Binder design against a Flavobacteriales immunity MXAN-0049 domain-containing protein

Target sequence: MNKYYVLKSLVDNEDYFAEKVNISEKGIYRESLSGVSLKSKNIKIELKKGKGKVKNNIENSLGIPIISELVSNSLLETCHNEIELYEVDVNMPTNSKYYFLNILDNIDAINFKDSLFVEIIPDTKVLSEVERLILDDFKIGSRQIFRLKHFNSEIIISQDLKNSLSKLQLSEFKFIPIEEFKYKAGTLNRY

Starting binder sequence: GEEMYPVDFKLPGYKTFQLDVPVKAKDTEKVDVFRVGENKIFRIFTKKGDIVEVTVPEKNIEKE

Structure prediction before any mutation:
Amino acid sequence: MNKYYVLKSLVDNEDYFAEKVNISEKGIYRESLSGVSLKSKNIKIELKKGKGKVKNNIENSLGIPIISELVSNSLLETCHNEIELYEVDVNMPTNSKYYFLNILDNIDAINFKDSLFVEIIPDTKVLSEVERLILDDFKIGSRQIFRLKHFNSEIIISQDLKNSLSKLQLSEFKFIPIEEFKYKAGTLNRY
Amino acid sequence: GEEMYPVDFKLPGYKTFQLDVPVKAKDTEKVDVFRVGENKIFRIFTKKGDIVEVTVPEKNIEKE
């Protein structure tokens, strides 16, 4: 059985937060959660400045994954066929380029029979709570980075990718083993 | 104007409550819930790709 992790950003009150995200087309966000390639689109993403420390992950009001060049290079080295990267205009001086990370796999890999969860709206598979998340390895195959259909706001990574990213020793990322992962909607505080 | 639909929501720590929202339950793909001051914001993502926000005063939602 393969081991998987949820890739989380650790948020500090001092961290930079982009209060507004300008995206060139309305459907880009939804397509990025669904594993759709965005190569055919004219993608332009612009962030409005907040105050705070700029790290290897930029937090923003839409919750889209924006990563530093350092992190993007590590991803390209390990799983280049499973991602797309689009440069983001951060609208402030930085020591690095930043990229919107588009993940090309949205896999229907949740074992709902053995998982424990609550739906925020009954009978929709829109989850408000996850107490135990069980995945189906056969559906995942050899993928190293992917999203889950029906729970697509989280990024799932393989053991190999977790090991590669851990070598960067970045304190702003946390790797939560799937068997330890829990989720409760409504616990985020955003201005 | 805009057509509204009564939709039941189950949120950890609260009794089931109903909101009038401009999106049918079956057309909802994702809901993000977060707090701004004394309000909860429900950001509803539709299957068609629309994003709608509904603001609810915290006091209007009965705790369990």

Nothing was measured in a lab; every structure and outcome was a computed prediction.

Design 1. F9M + G49D changed binder Phe9, which rested on target Ile120 and Ile121, and Gly49, which grazed target Arg30. With this pair, the binder was predicted to rank alongside the start, which remained the working design. Met9 kept both isoleucine contacts, suggesting that a flexible hydrophobic chain could replace the ring. Asp49 met target Gly27 and Arg30 and hydrogen-bonded to the Gly27 backbone, without evident benefit.

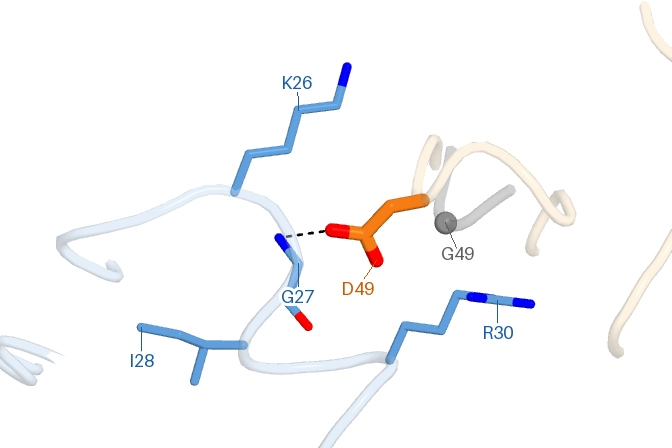
G49D near target Lys26, Gly27 and Arg30, with the old residue gray, the new one orange and target residues blue. Dashes in these pictures mark polar contacts in a single prediction; some don't hold up in repeat predictions, and the text doesn't count them.

Design 2. F9V + F34V shrank binder Phe9, on the target isoleucines, and Phe34, against target Arg190. In the prediction, the pair seemed strongly unfavorable to binding. The binder could not be placed reliably; valine may have been too short at either site.

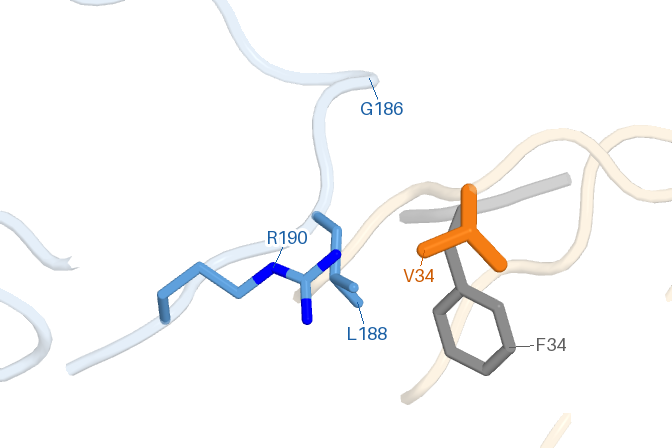
F34V beside target Gly186, Leu188 and Arg190.

Design 3. A25L + F34Y enlarged binder Ala25, a loop residue skimming target Ile121 and Thr124, and added a hydroxyl to the ring against target Arg190. Weaker binding was computed. No dependable complex emerged to show whether the bulk or the hydroxyl was responsible.

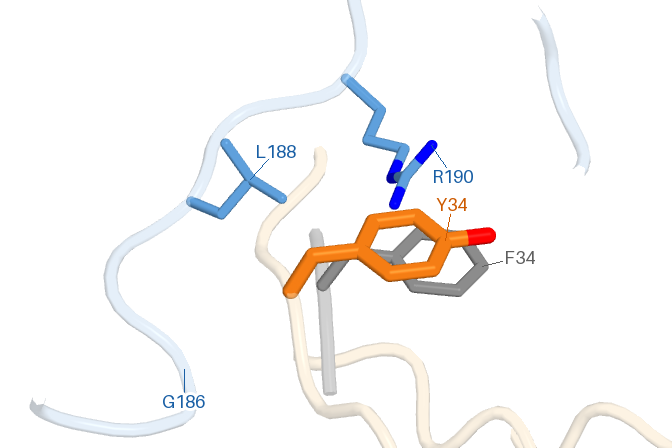
F34Y beside target Gly186, Leu188 and Arg190.

Design 4. F9M + T46D replaced binder Phe9, on the target isoleucines, and Thr46, a strand residue just reaching target Arg30. The changes seemed to help predicted binding greatly, and this became the working design. Met9 and Asp46 kept their predecessors' contacts, while binder Lys30 gained a hydrogen bond to target Ser153 and binder Phe45 met target Leu33. The contrast with design 1 suggested that a negative charge near Arg30 was better placed at 46 than at 49, although Met9 may also have contributed.

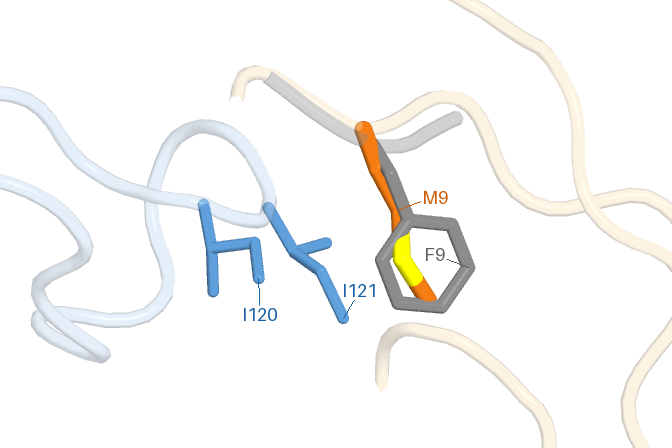
F9M against target Ile120 and Ile121.

Design 5. M9Q + R43F replaced binder Met9, on the target isoleucines, and Arg43, a strand residue hydrogen-bonded to the backbone of target Ser61. The pair was notable for sharply impairing predicted binding. Its placement was uncertain, but glutamine is polar for a hydrophobic patch, and a phenyl ring cannot supply arginine's hydrogen bond, so either could have mattered.

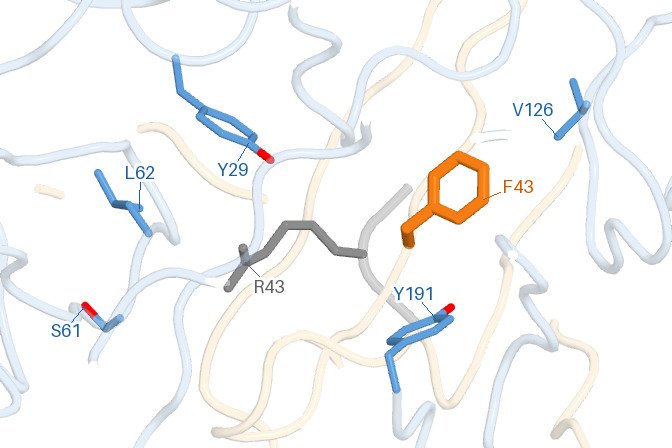
R43F among target Tyr29, Ser61, Leu62, Val126 and Tyr191.

Design 6. D8T + V33Y changed binder Asp8, at the fringe of target Ile120 to Pro122, and Val33, which lay on target Ala185 and Gly186 and paired with the latter's backbone. Against the working design, it lost heavily on predicted binding. No trustworthy arrangement resulted; tyrosine may have been too bulky where the backbones met.

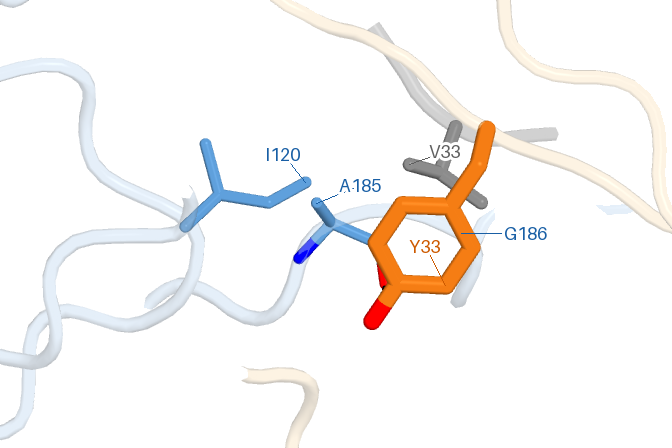
V33Y near target Ile120, Ala185 and Gly186.

Design 7. A25G + K30H changed binder Ala25, lightly touching target Ile121 and Thr124, and Lys30, which lay against target Leu33 and hydrogen-bonded to Asn152 and Ser153. With these changes, the binder was predicted to rank far below the working design. Gly25 had no stable contact, and His30 only brushed target Val126, Asn152 and Ser153. Histidine probably lacked lysine's reach, though glycine could also have loosened its loop.

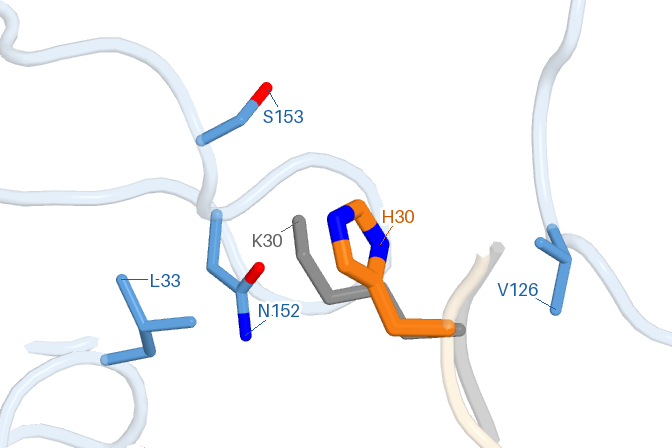
K30H with target Leu33, Val126, Asn152 and Ser153.

Design 8. F34W + F45L changed two binder strand residues: Phe34, by then against target Tyr191, and Phe45, against target Tyr29 and Leu33. The pair seemed favorable to predicted binding and was carried into the working design. Trp34 lay along target Asn189 and Arg190, and Leu45 against target Tyr29 and Arg30. Binder Lys30 settled onto target Ser153 but lost its bond to Asn152. The broader ring may have covered the target loop better, but neither change was tested alone.

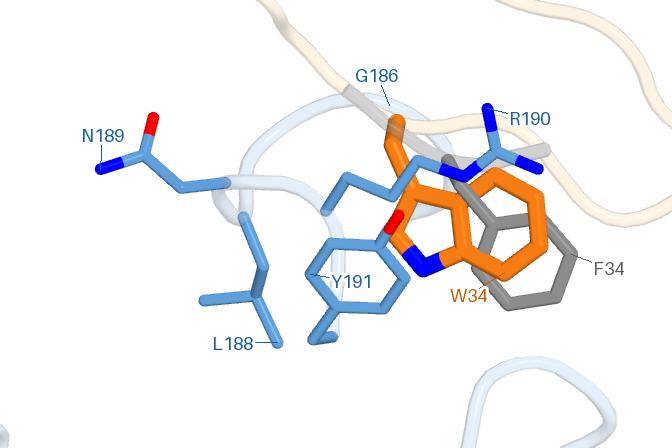
F34W beside target Asn189, Arg190 and Tyr191.

Design 9. T28W + V36I enlarged binder Thr28, in a loop against target Ile121, and Val36, which grazed target Arg190. The computed result was weaker binding. Trp28 stayed on Ile121 and Ile36 pressed against Arg190, while binder Asp32 and Arg43 gained hydrogen bonds to the target. These contacts did not explain the loss.

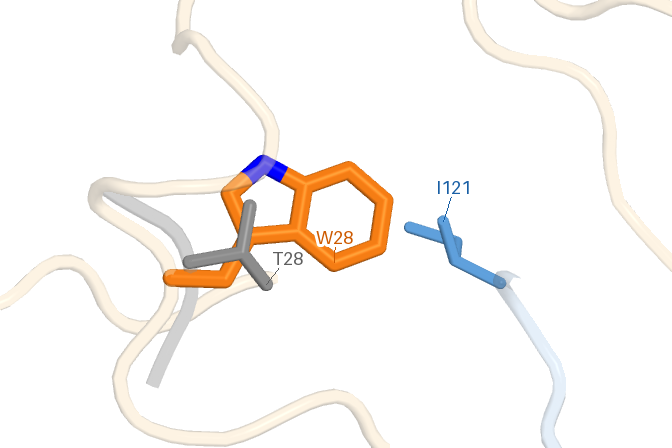
T28W against target Ile121.

Design 10. L11F + K40Q replaced binder Leu11, in a loop on target Ile120, and Lys40, hydrogen-bonded to the backbone of target Gly186. The changes seemed to hurt modelled binding. Phe11 only skimmed target Ile120, Ser128 and Ala185, Gln40 lost the hydrogen bond, and binder Lys10 left target Val118. A poorly seated ring or the missing bond could have accounted for it.

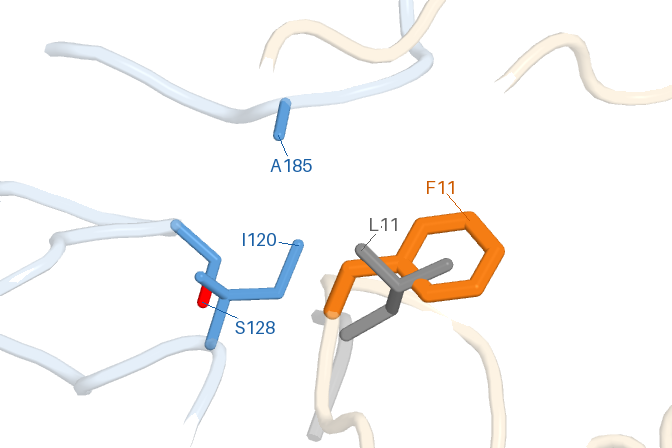
L11F near target Ile120, Ser128 and Ala185.

Design 11. R35F + G49S changed binder Arg35, whose backbone paired with that of target Leu188, and Gly49, at the edge of target Lys26 and Arg30. Against the working design, it likely lost on computed binding. Phe35 leaned on target Thr187 without the pairing, and Ser49 remained peripheral. Binder Trp34 also left target Arg190, suggesting that the strand fitted the target loop less well.

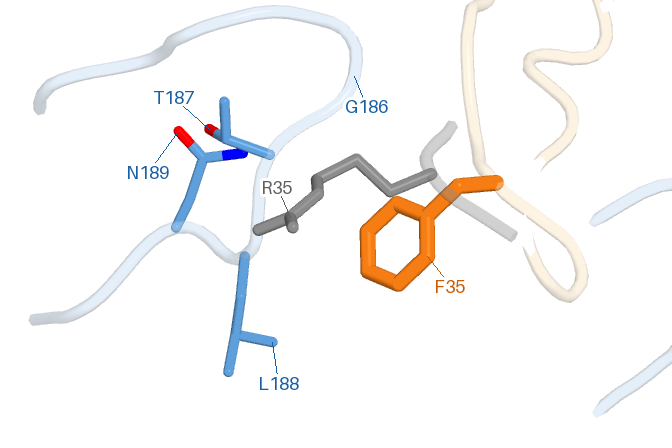
R35F along target Gly186, Thr187, Leu188 and Asn189.

Design 12. M9Y + R43Y replaced binder Met9, on the target isoleucines, and Arg43, bonded to target Ser61 and close to the likewise positive target Arg190. With both tyrosines, the binder was predicted to rank far below the working design. Its contacts could not be assigned; any relief of charge repulsion was perhaps outweighed by losing arginine's bond or by a poor fit at position 9.

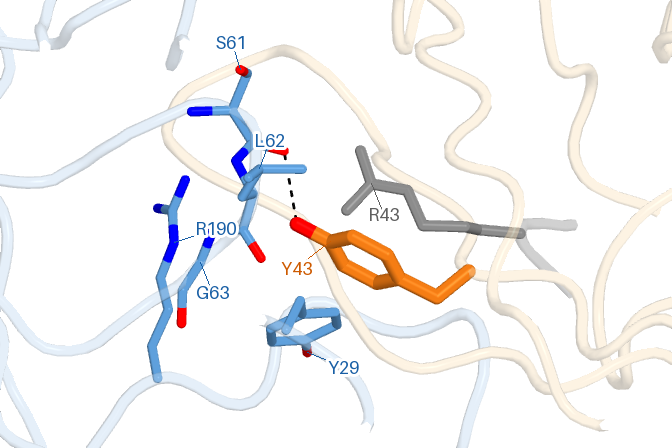
R43Y among target Tyr29, Ser61, Leu62 and Arg190.

Design 13. R43I + K47L removed the charges of binder Arg43, bonded to target Ser61, and Lys47, a loop residue whose backbone hydrogen-bonded to target Arg30. Placed in the working design, the pair seemed highly unfavorable to predicted binding. No reliable complex was obtained. The bond at 47 did not require a lysine side chain, making position 43 the likelier cause.

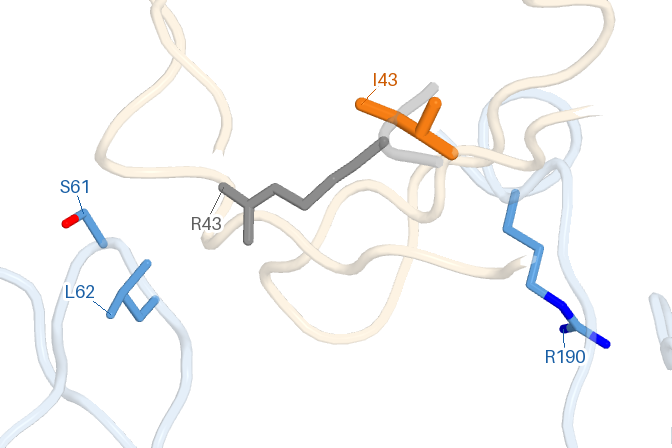
R43I near target Ser61, Leu62 and Arg190.

Design 14. W34S + R35H changed binder Trp34, on target Asn189 and Arg190, and Arg35, paired with target Leu188. Much weaker binding was computed. Neither new residue held a lasting contact, the binder shifted, and its Val33 lost the backbone bond to target Gly186. This stretch of strand probably served as an anchor.

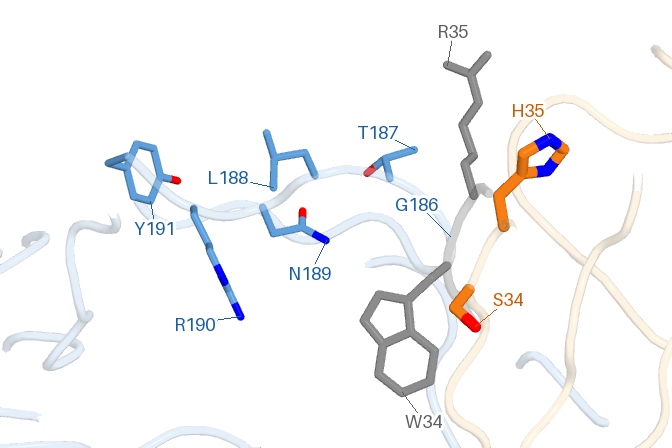
W34S + R35H along target Gly186 to Tyr191.

Design 15. V33I + R43I changed binder Val33, on target Ala185 and Gly186, and Arg43, bonded to target Ser61. The changes seemed to hurt predicted binding severely and left the binder's position unresolved. Every design lacking Arg43 behaved this way, which suggested that it mattered, although each carried a second change.

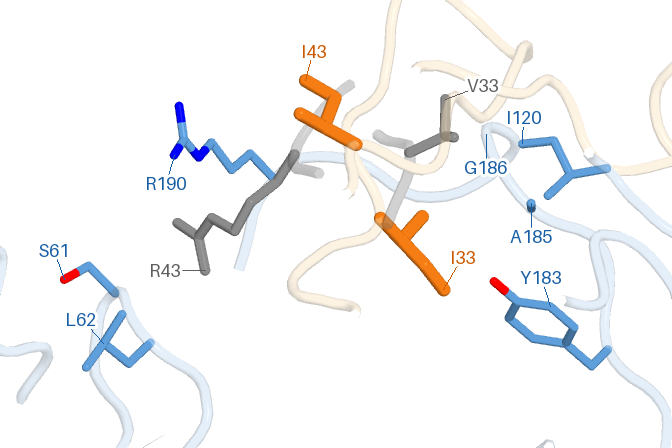
V33I + R43I laid onto the working design's pose, near target Ser61, Leu62, Ala185, Gly186 and Arg190.

The best overall was design 8, which carried F9M + F34W + F45L + T46D and was predicted to bind far better than the start, with a confidently modelled interface.

Final binder sequence: GEEMYPVDMKLPGYKTFQLDVPVKAKDTEKVDVWRVGENKIFRILDKKGDIVEVTVPEKNIEKE

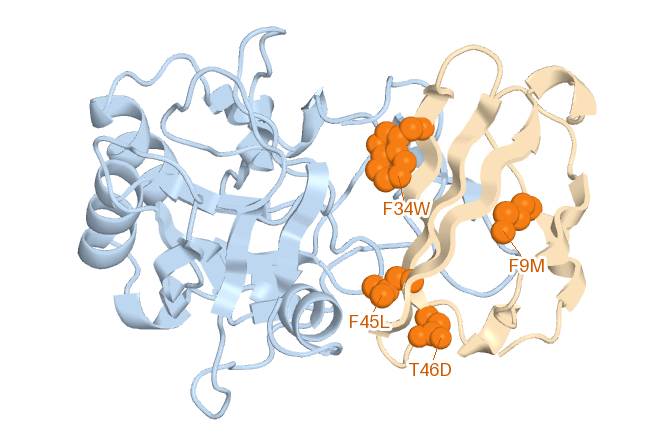
The final complex, with the target pale blue, the binder pale orange and side chains differing from the start as orange spheres.

The predictions favored hydrophobic cover for target Ile120 and Ile121, supplied by binder Val7, Met9, Leu11 and Val31, with phenylalanine also accepted at 9. Along the target loop from Ala185 to Arg190, they favored backbone pairing through binder Arg35 and a compact Val33, a broad ring such as tryptophan at 34, and a hydrogen bond from Lys40. Long hydrogen-bond donors suited binder positions 30 and 43, with lysine reaching target Ser153 and arginine reaching target Ser61. Near target Tyr29 and Arg30, the preferred binder had hydrophobic Leu45 and acidic Asp46.

The predictions disfavored designs that replaced binder Arg43, Lys30 or Arg35, enlarged Val33 or Leu11, shrank position 34, or put a small or polar residue at 9. Added contacts did not guarantee a gain, and because all changes came in pairs, each single-position preference remained an inference.